# Fitting a minibinder to a Micrococcales transferase

The binder covered a surface of strands and loops on a Micrococcales transferase, where exposed aromatic rings lay beside acidic side chains. This 78-residue minibinder rested its first helix across the rings, while its second helix met one edge of the patch.

Target sequence: MVRKAGRVEFEDDSGRVVRYDRHPNGGGLVSPRAVVDPDASIAPTAYVEEGAHVGRRTTVGEGSWVDQGVSVGVGVRVGGNVHLGPGTWVGDHARIGSRAKVGAGVVVEPGAHVGPDTLVPDGALVTGGRDARTAGRRDAA

Starting binder: HLTKEEREELNLNFIQYRVDKMDWDVIFKPDEKGMKSRALRFIKKIEKKLEAFDPENPSVIEIKKSLKKLKKMAEALN

Predicted complex (target, then binder):
């Protein structure tokens, strides 16, 4: 495993050194304790925190953050400046628009769309289908 | 290999990221013991770190805007 040359260290607000490895596809900042598929593309200013999983062929845009314990499936498109809160689960082929803020413990169903600039509250369920751009749930009634 | 300018922007991006995470902690854990004081101390630390950067840098301006919002929320805590 060759990760030494891609390591980035920061001093956080408490004076502690935090470490990320640069992901080979895209150069994004990935915790040594995250699991990111080599086929996933992580943009250079994106962060993936410990315990997170990111599946193959997923893209994570500039400025986006995949917080601790988040699971992102296969073929997901995460835009720029997106925040995925802790423990959130994003199903395969979902699309998360730029500047969306997704809370903790959210479930985004496979193929679901979260629109740009949308706030998705903690624990929400975002159902599949087109035009699920808001914090919208699609109730079957 | 990063230029000096690229390294500065990376550092400012990390600072913005830390501010955003504190903002989320205040939003999602407002009743956690010591949250108000922790957030206010955090804000002071970031304000001091920003002194090393050009105050007209757009990234610095954006961080300061985020801190102002965070401070208002933190001061509303018990």
């Amino acid at each position: 495993m060759v990760r030494k040359a891609g390591r980035v260290e920061f001093e956080d607000d408490s004076g502690r050194v935090v470490r990320y490895d640069r992901h080979p596809n895209g150069g994004g900042l990935v915790s040594p304790r995250a699991v990111v598929d080599p086929d996933a593309s992580i943009a250079p200013t994106a962060y993936v925190e410990e315990g997170a999983h990111v599946g193959r062929r997923t893209t994570v845009g500039e400025g986006s953050w995949v917080d601790q314990g988040v699971s992102v499936g296969v073929g997901v498109r995460v835009g720029g400046n997106v925040h995925l809160g802790p423990g959130t689960w994003v199903g395969d082929h979902a699309r998360i628009g730029s500047r969306a803020k997704v809370g903790a413990g959210v479930v985004v169903e496979p193929g679901a769309h979260v629109g740009p600039d949308t706030l998705v509250p903690d624990g929400a369920l975002v159902t599949g289908g087109r035009d699920a751009r808001t914090a919208g749930r699609r109730d079957a009634a | 290999h990063l230029t000096k300018e690229e390294r500065e922007e990376l550092n400012l991006n990390f600072i913005q990221y830390r501010v955003d995470k504190m903002d989320w902690d205040v939003i999602f854990k407002p009743d956690e013991k010591g949250m108000k004081s922790r957030a206010l101390r955090f804000i002071k630390k970031i304000e001091k770190k920003l002194e090393a950067f050009d105050p007209e840098n757009p990234s610095v301006i954006e961080i300061k805007k985020s801190l102002k919002k965070l401070k208002k929320m933190a001061e509303a805590l018990n």

All structures and binding effects here were computed, and would need experiments to confirm them. Each variant was compared with the baseline, the best design up to that point.

## The middle of the first helix and its surroundings

The first variant changed Lys21 to Ala and Lys49 to Leu. Lys21 had rested on the target's Trp65 and formed a salt bridge with its Asp67, while Lys49 had hydrogen-bonded to the target backbone at Glu11 and Asp12. After these changes, the binder was predicted to hold on far more loosely than the baseline. No reliable binding position emerged, perhaps because neither replacement could make those polar bonds.

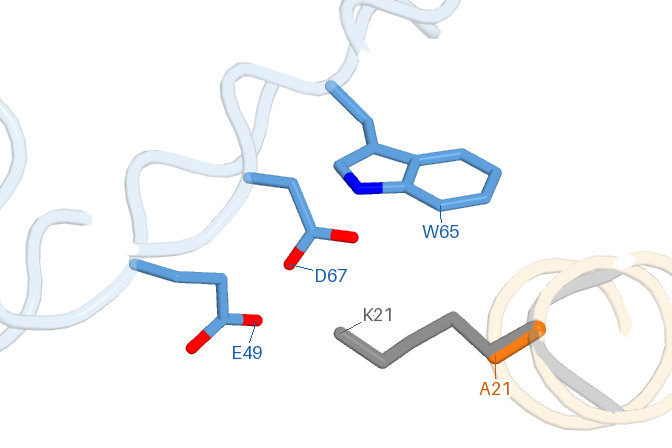
Lys21 to Ala, overlaid on the earlier pose, with the old side chain gray, the new one orange, and target residues Glu49, Trp65 and Asp67 blue. These views use one predicted model apiece and draw its polar contacts as dashes; the text goes by what most predictions agree on, which may be fewer bonds.

Next, Lys21 to Gly altered the same lysine, alongside Phe28 to Tyr, where the old ring had touched target Gly103. With both, the modelled binder appeared to bind much less tightly, and its placement was uncertain. Glycine removes the salt bridge and can destabilize a helix, though the tyrosine may also have contributed.

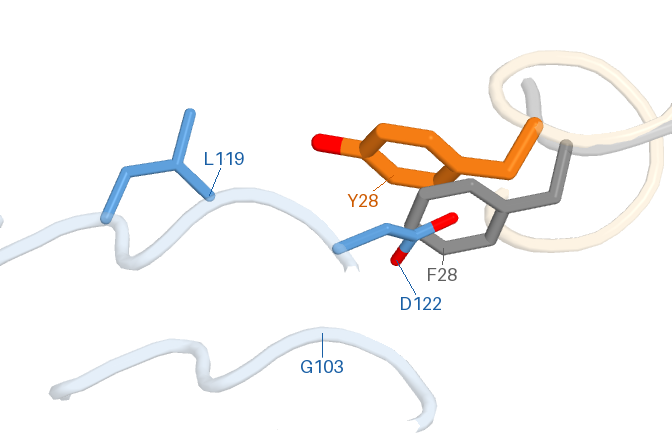
Phe28 to Tyr, overlaid on the earlier pose, near target Gly103, Leu119 and Asp122.

Tyr17 to Asp came with Arg18 to Met. Tyr17 had contacted the target's Tyr47 and Trp65 and hydrogen-bonded to its Glu49, and Arg18 had paired with target Asp13. This variant was expected to bind far less avidly than the baseline. It could not be placed reliably, but adding negative charge and removing positive charge plausibly suited this acidic surface poorly.

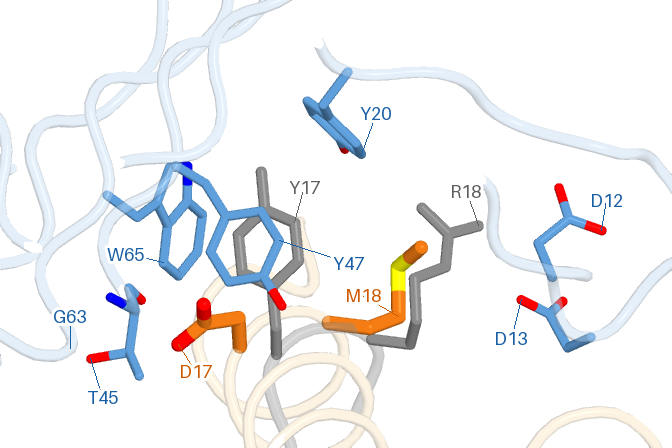
Tyr17 to Asp and Arg18 to Met, overlaid on the earlier pose, near target Asp13, Tyr47 and Trp65.

## The rim of the interface

Asn11 to Asp and Asp31 to Asn were peripheral: Asn11 had only grazed target Phe10, and Asp31, in a binder loop, had no lasting target contact. After the pair, the predicted hold was tighter than the baseline's, and both were carried forward. Asp11 still only brushed the target and Asn31 stayed free of it, although binder Phe28 gained contact with target Lys101. The changed residues' contacts did not explain the gain.

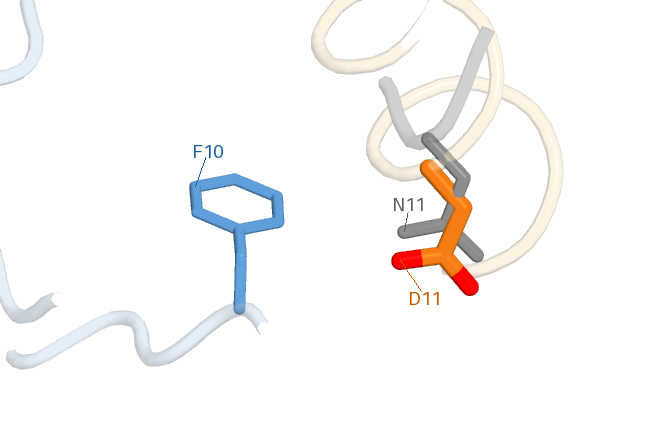
Asn11 to Asp beside target Phe10.

## Along the hydrophobic face

Leu10 to Trp accompanied Trp24 to Ile. Leu10 had lain against the target's Val8 and Phe10, and Trp24 against its Trp65, His83, Gly85 and Gly103. With these changes, computed binding appeared far weaker, and no dependable arrangement was found. Crowding at binder position 10 or loss of the broad ring at 24 could have been responsible.

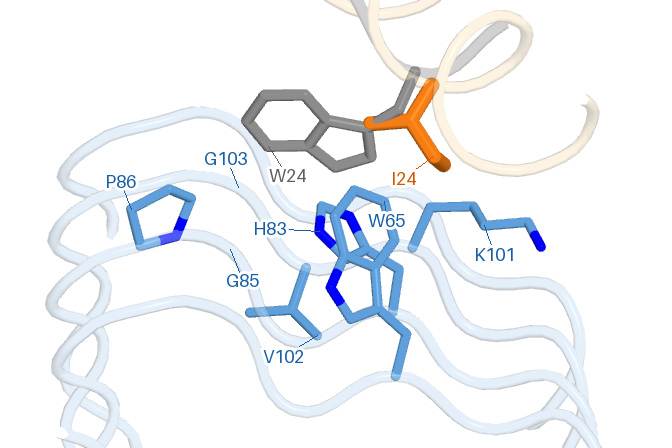
Trp24 to Ile among target Trp65, His83, Gly85 and Gly103.

Trp24 to Ile was then paired with Asp23 to Tyr, at a position that had skimmed target Lys101. The variant was predicted to bind much less avidly than the baseline and had no convincing placement. Sharing an outcome with the previous variant cast suspicion on isoleucine, though it was never tried alone.

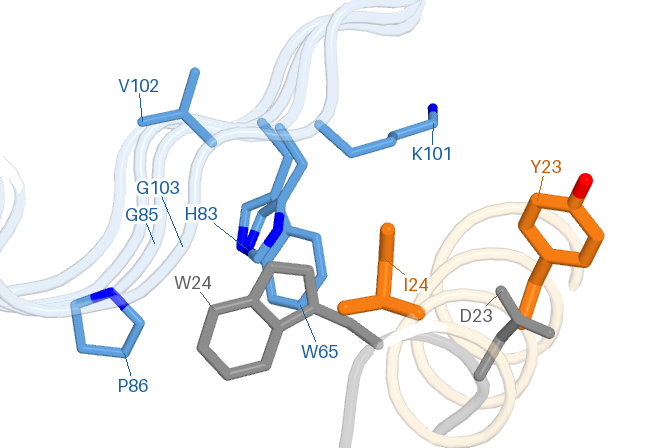
Trp24 to Ile and Asp23 to Tyr near target Trp65, His83 and Lys101.

Phe14 to Ile replaced a ring nestled among the target's Phe10, Val18 and Tyr47. After this single change, the modelled binder held on far more loosely than the baseline, without a well-defined position. Isoleucine is also hydrophobic, so the site probably favored the reach and flat face of a ring.

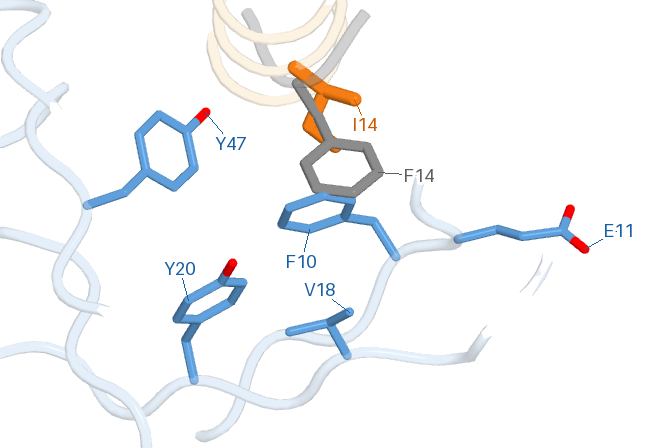
Phe14 to Ile among target Phe10, Val18 and Tyr47.

Lys21 to His returned to the lysine beside target Trp65 and Asp67, while Ile27 to Leu altered a contact with target Lys101. With both, the binder appeared much less tightly bound in the prediction, and its contacts were unresolved. Histidine, shorter and mostly neutral, probably could not sustain the salt bridge, but the leucine's role was unknown.

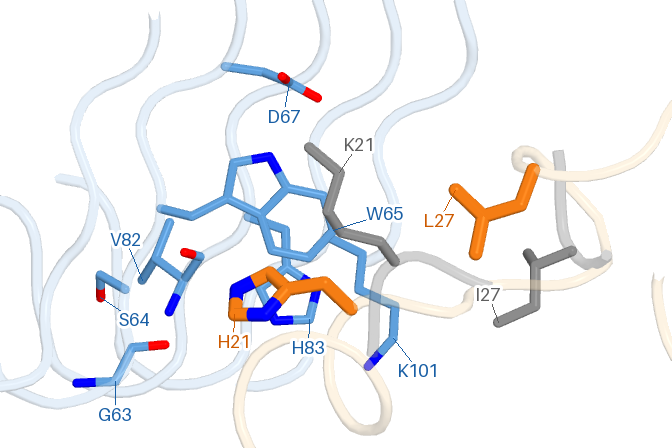
Lys21 to His and Ile27 to Leu, overlaid on the earlier pose, near target Trp65, Asp67 and Lys101.

Arg7 to Met came with Phe28 to Trp. Arg7 had hydrogen-bonded to the backbone of target Glu9, and Phe28 had touched target Lys101, Gly103 and Leu119. This variant was expected to bind far less avidly than the baseline. No trustworthy complex emerged, possibly reflecting the lost bond, the bulkier ring or both.

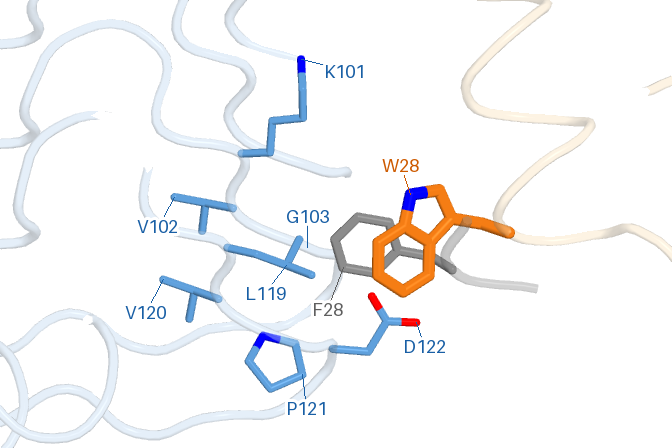
Phe28 to Trp near target Lys101, Gly103 and Leu119.

Phe14 to Tyr added a hydroxyl to the ring that met target Phe10, Val18 and Tyr47. Afterward, the binder was predicted to hold on more tightly than the baseline, and the change was kept. Tyr14 stayed against both target rings but no longer contacted target Val18, while binder Phe28 picked up target Val102. This fitted a preference for an aromatic side chain, though no new hydrogen bond explained the hydroxyl's benefit.

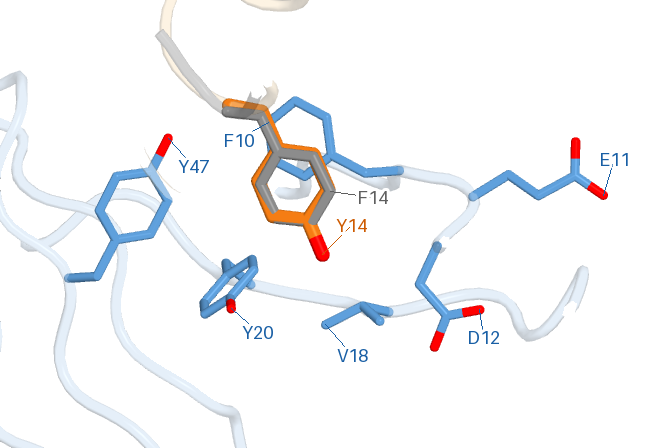
Phe14 to Tyr among target Phe10, Val18 and Tyr47.

## The target's Asp13 loop

Arg18 to Leu replaced the side chain that had leaned on target Asp13 and formed a salt bridge with it. With leucine, the modelled binder appeared to bind much less tightly. Leu18 touched target Asp12 and Asp13 but could not balance their charge, and the bridge from binder Lys21 to target Asp67 also vanished. Lost charge pairing was the likely cost.

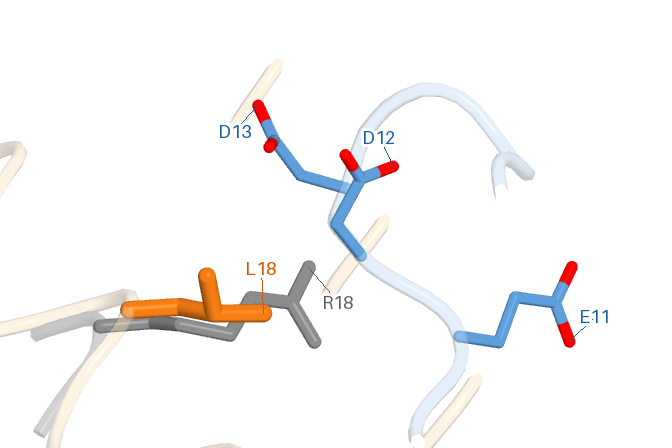
Arg18 to Leu beside target Glu11, Asp12 and Asp13.

## Around the target's His83

Trp24 to Tyr accompanied Ser37 to Glu. In this baseline, Trp24 had touched target Trp65, Gly85, Pro86 and Gly103, while Ser37, on the second helix, had no persistent target partner. The variant was predicted to bind more avidly, and both changes joined the baseline. Tyr24 met target Trp65, His83 and Val102 and hydrogen-bonded to the Val102 backbone, whereas Glu37 made no steady contact. A ring with a well-placed hydroxyl may have helped, although neither change was tested separately.

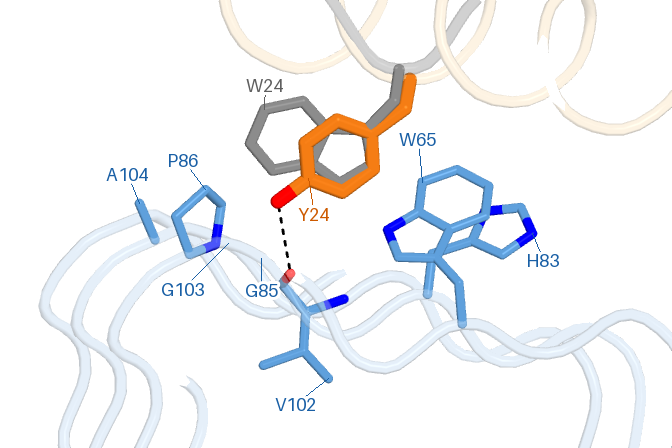
Trp24 to Tyr among target Trp65, His83 and Val102.

## Around the target's Phe10

Leu10 to Val shortened the binder side chain lying on target Val8 and Phe10. After this change, the predicted grip was looser than the baseline's. Valine touched only the target's Phe10, suggesting it was too short to span the patch.

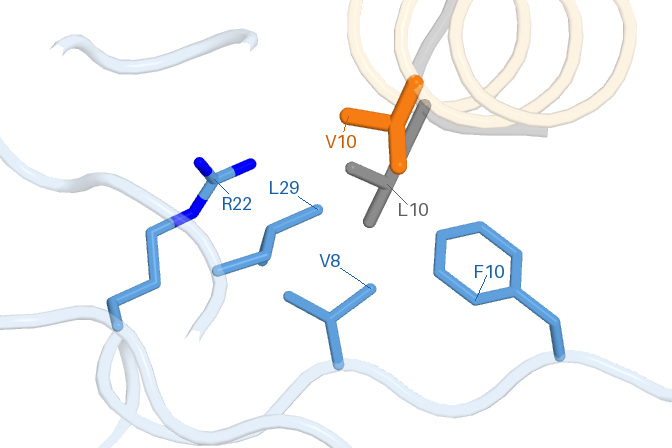
Leu10 to Val near target Val8 and Phe10.

Leu10 to Phe put a ring against the same target pair. With it, computed binding appeared far weaker. The ring kept both contacts and also reached target Arg22 and Leu29. Those added contacts did not explain the decline, though the ring's bulk may have fitted awkwardly.

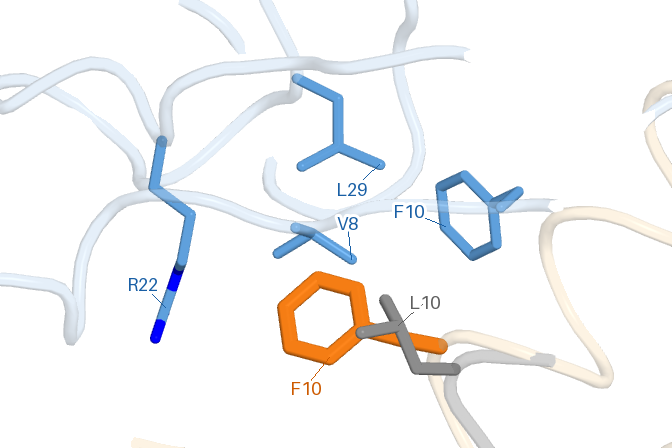
Leu10 to Phe among target Val8, Phe10, Arg22 and Leu29.

Leu10 to Asp brought charge to that hydrophobic contact, while Asp20 to Ile changed a neighbor of target Trp65. This variant was expected to bind much less avidly than the baseline. Asp10 formed salt bridges with the target's Arg3 and Arg22 but left its Val8, and Ile20 remained on target Trp65. Binder Lys21 lost its bridge to target Asp67, and binder Phe28 lost touch with target Val102. The new charge pairs apparently could not make up for these losses.

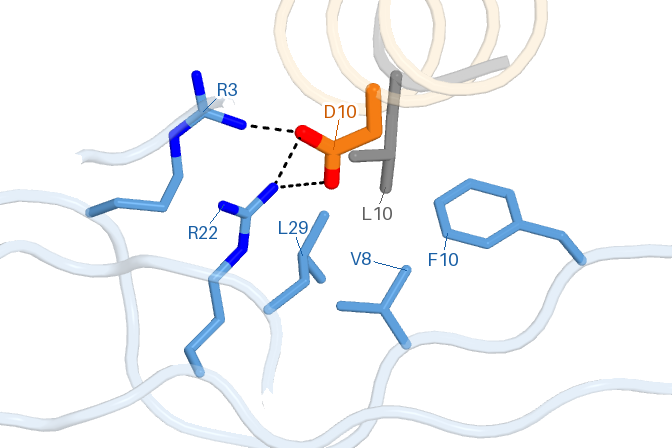
Leu10 to Asp near target Arg3, Val8, Phe10 and Arg22.

Tyr14 to Val came with Lys45 to His. Tyr14 had rested on target Phe10 and Tyr47, and Lys45 had touched target Asp13 and hydrogen-bonded to its backbone. After both changes, the binder was predicted to hold on far more loosely than the baseline, with no clear placement. Losing the ring was a plausible cause, as with isoleucine earlier, though histidine may have contributed.

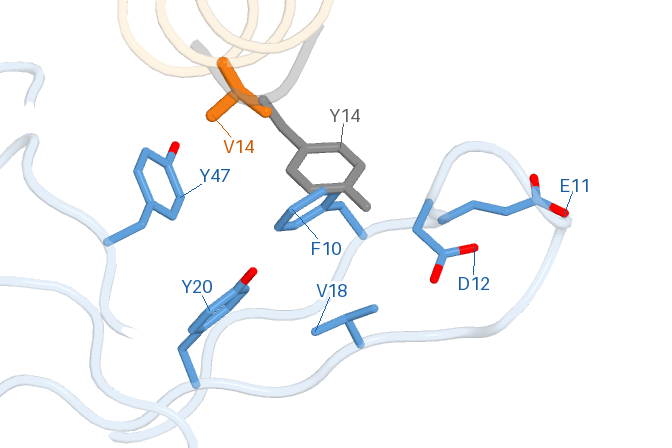
Tyr14 to Val near target Phe10, Val18 and Tyr47.

Leu10 to Phe was combined with Tyr17 to Ile. Leu10 had covered target Val8 and Phe10, while Tyr17 had met target Tyr47, Trp65 and Glu49. With this pair, the modelled binder appeared to bind much less tightly and could not be positioned with confidence. Phenylalanine had already fared poorly alone, so the cost of losing Tyr17 remained unclear.

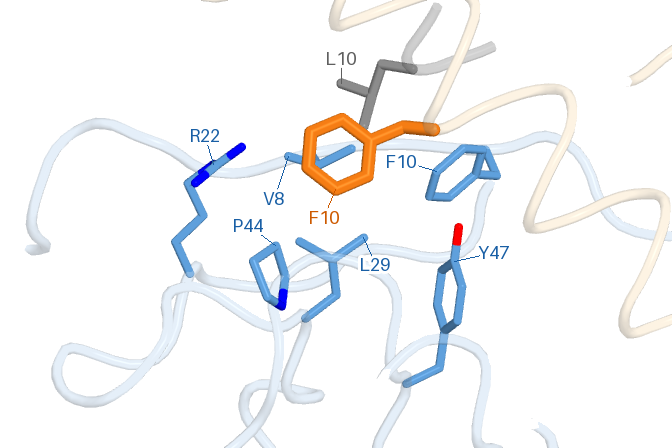
Leu10 to Phe near target Val8, Phe10, Arg22 and Leu29.

## The whole interface

The best design carried Asn11 to Asp, Phe14 to Tyr, Trp24 to Tyr, Asp31 to Asn and Ser37 to Glu. It was predicted to bind far better than the starting binder, with a confidently modelled interface.

Final binder: HLTKEEREELDLNYIQYRVDKMDYDVIFKPNEKGMKERALRFIKKIEKKLEAFDPENPSVIEIKKSLKKLKKMAEALN

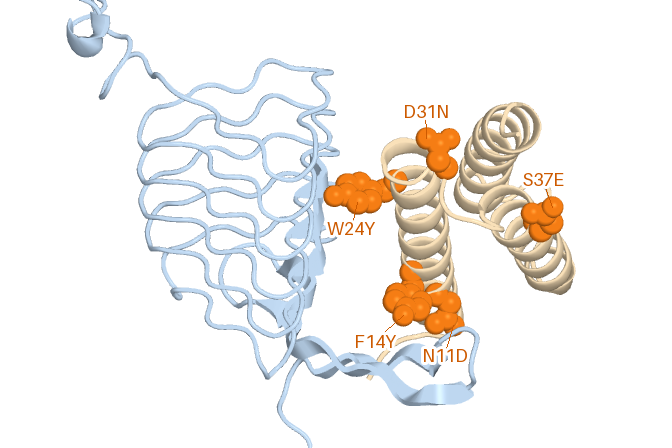
The final complex, with the target pale blue, the binder pale orange, and side chains that differ from the start as orange spheres.

The predictions favored a binder helix that met the target's rings with its own: Tyr14 against target Phe10 and Tyr47, Tyr17 against target Tyr47 and Trp65, and Tyr24 against target Trp65 and His83, with a hydrogen bond to the target backbone. Medium-sized, hydrophobic Leu10 flanked this row at one end, and Phe28 at the other. Positive side chains at binder positions 18 and 21 paired with target Asp13 and Asp67, while binder Arg7 and Lys45 bonded to the target backbone.

The evidence was firmest at binder positions 10, 14 and 18, which were each changed alone. The predictions argued against shrinking or enlarging Leu10, trading interface rings for branched aliphatic side chains, and removing the positive charges that faced the target's aspartates.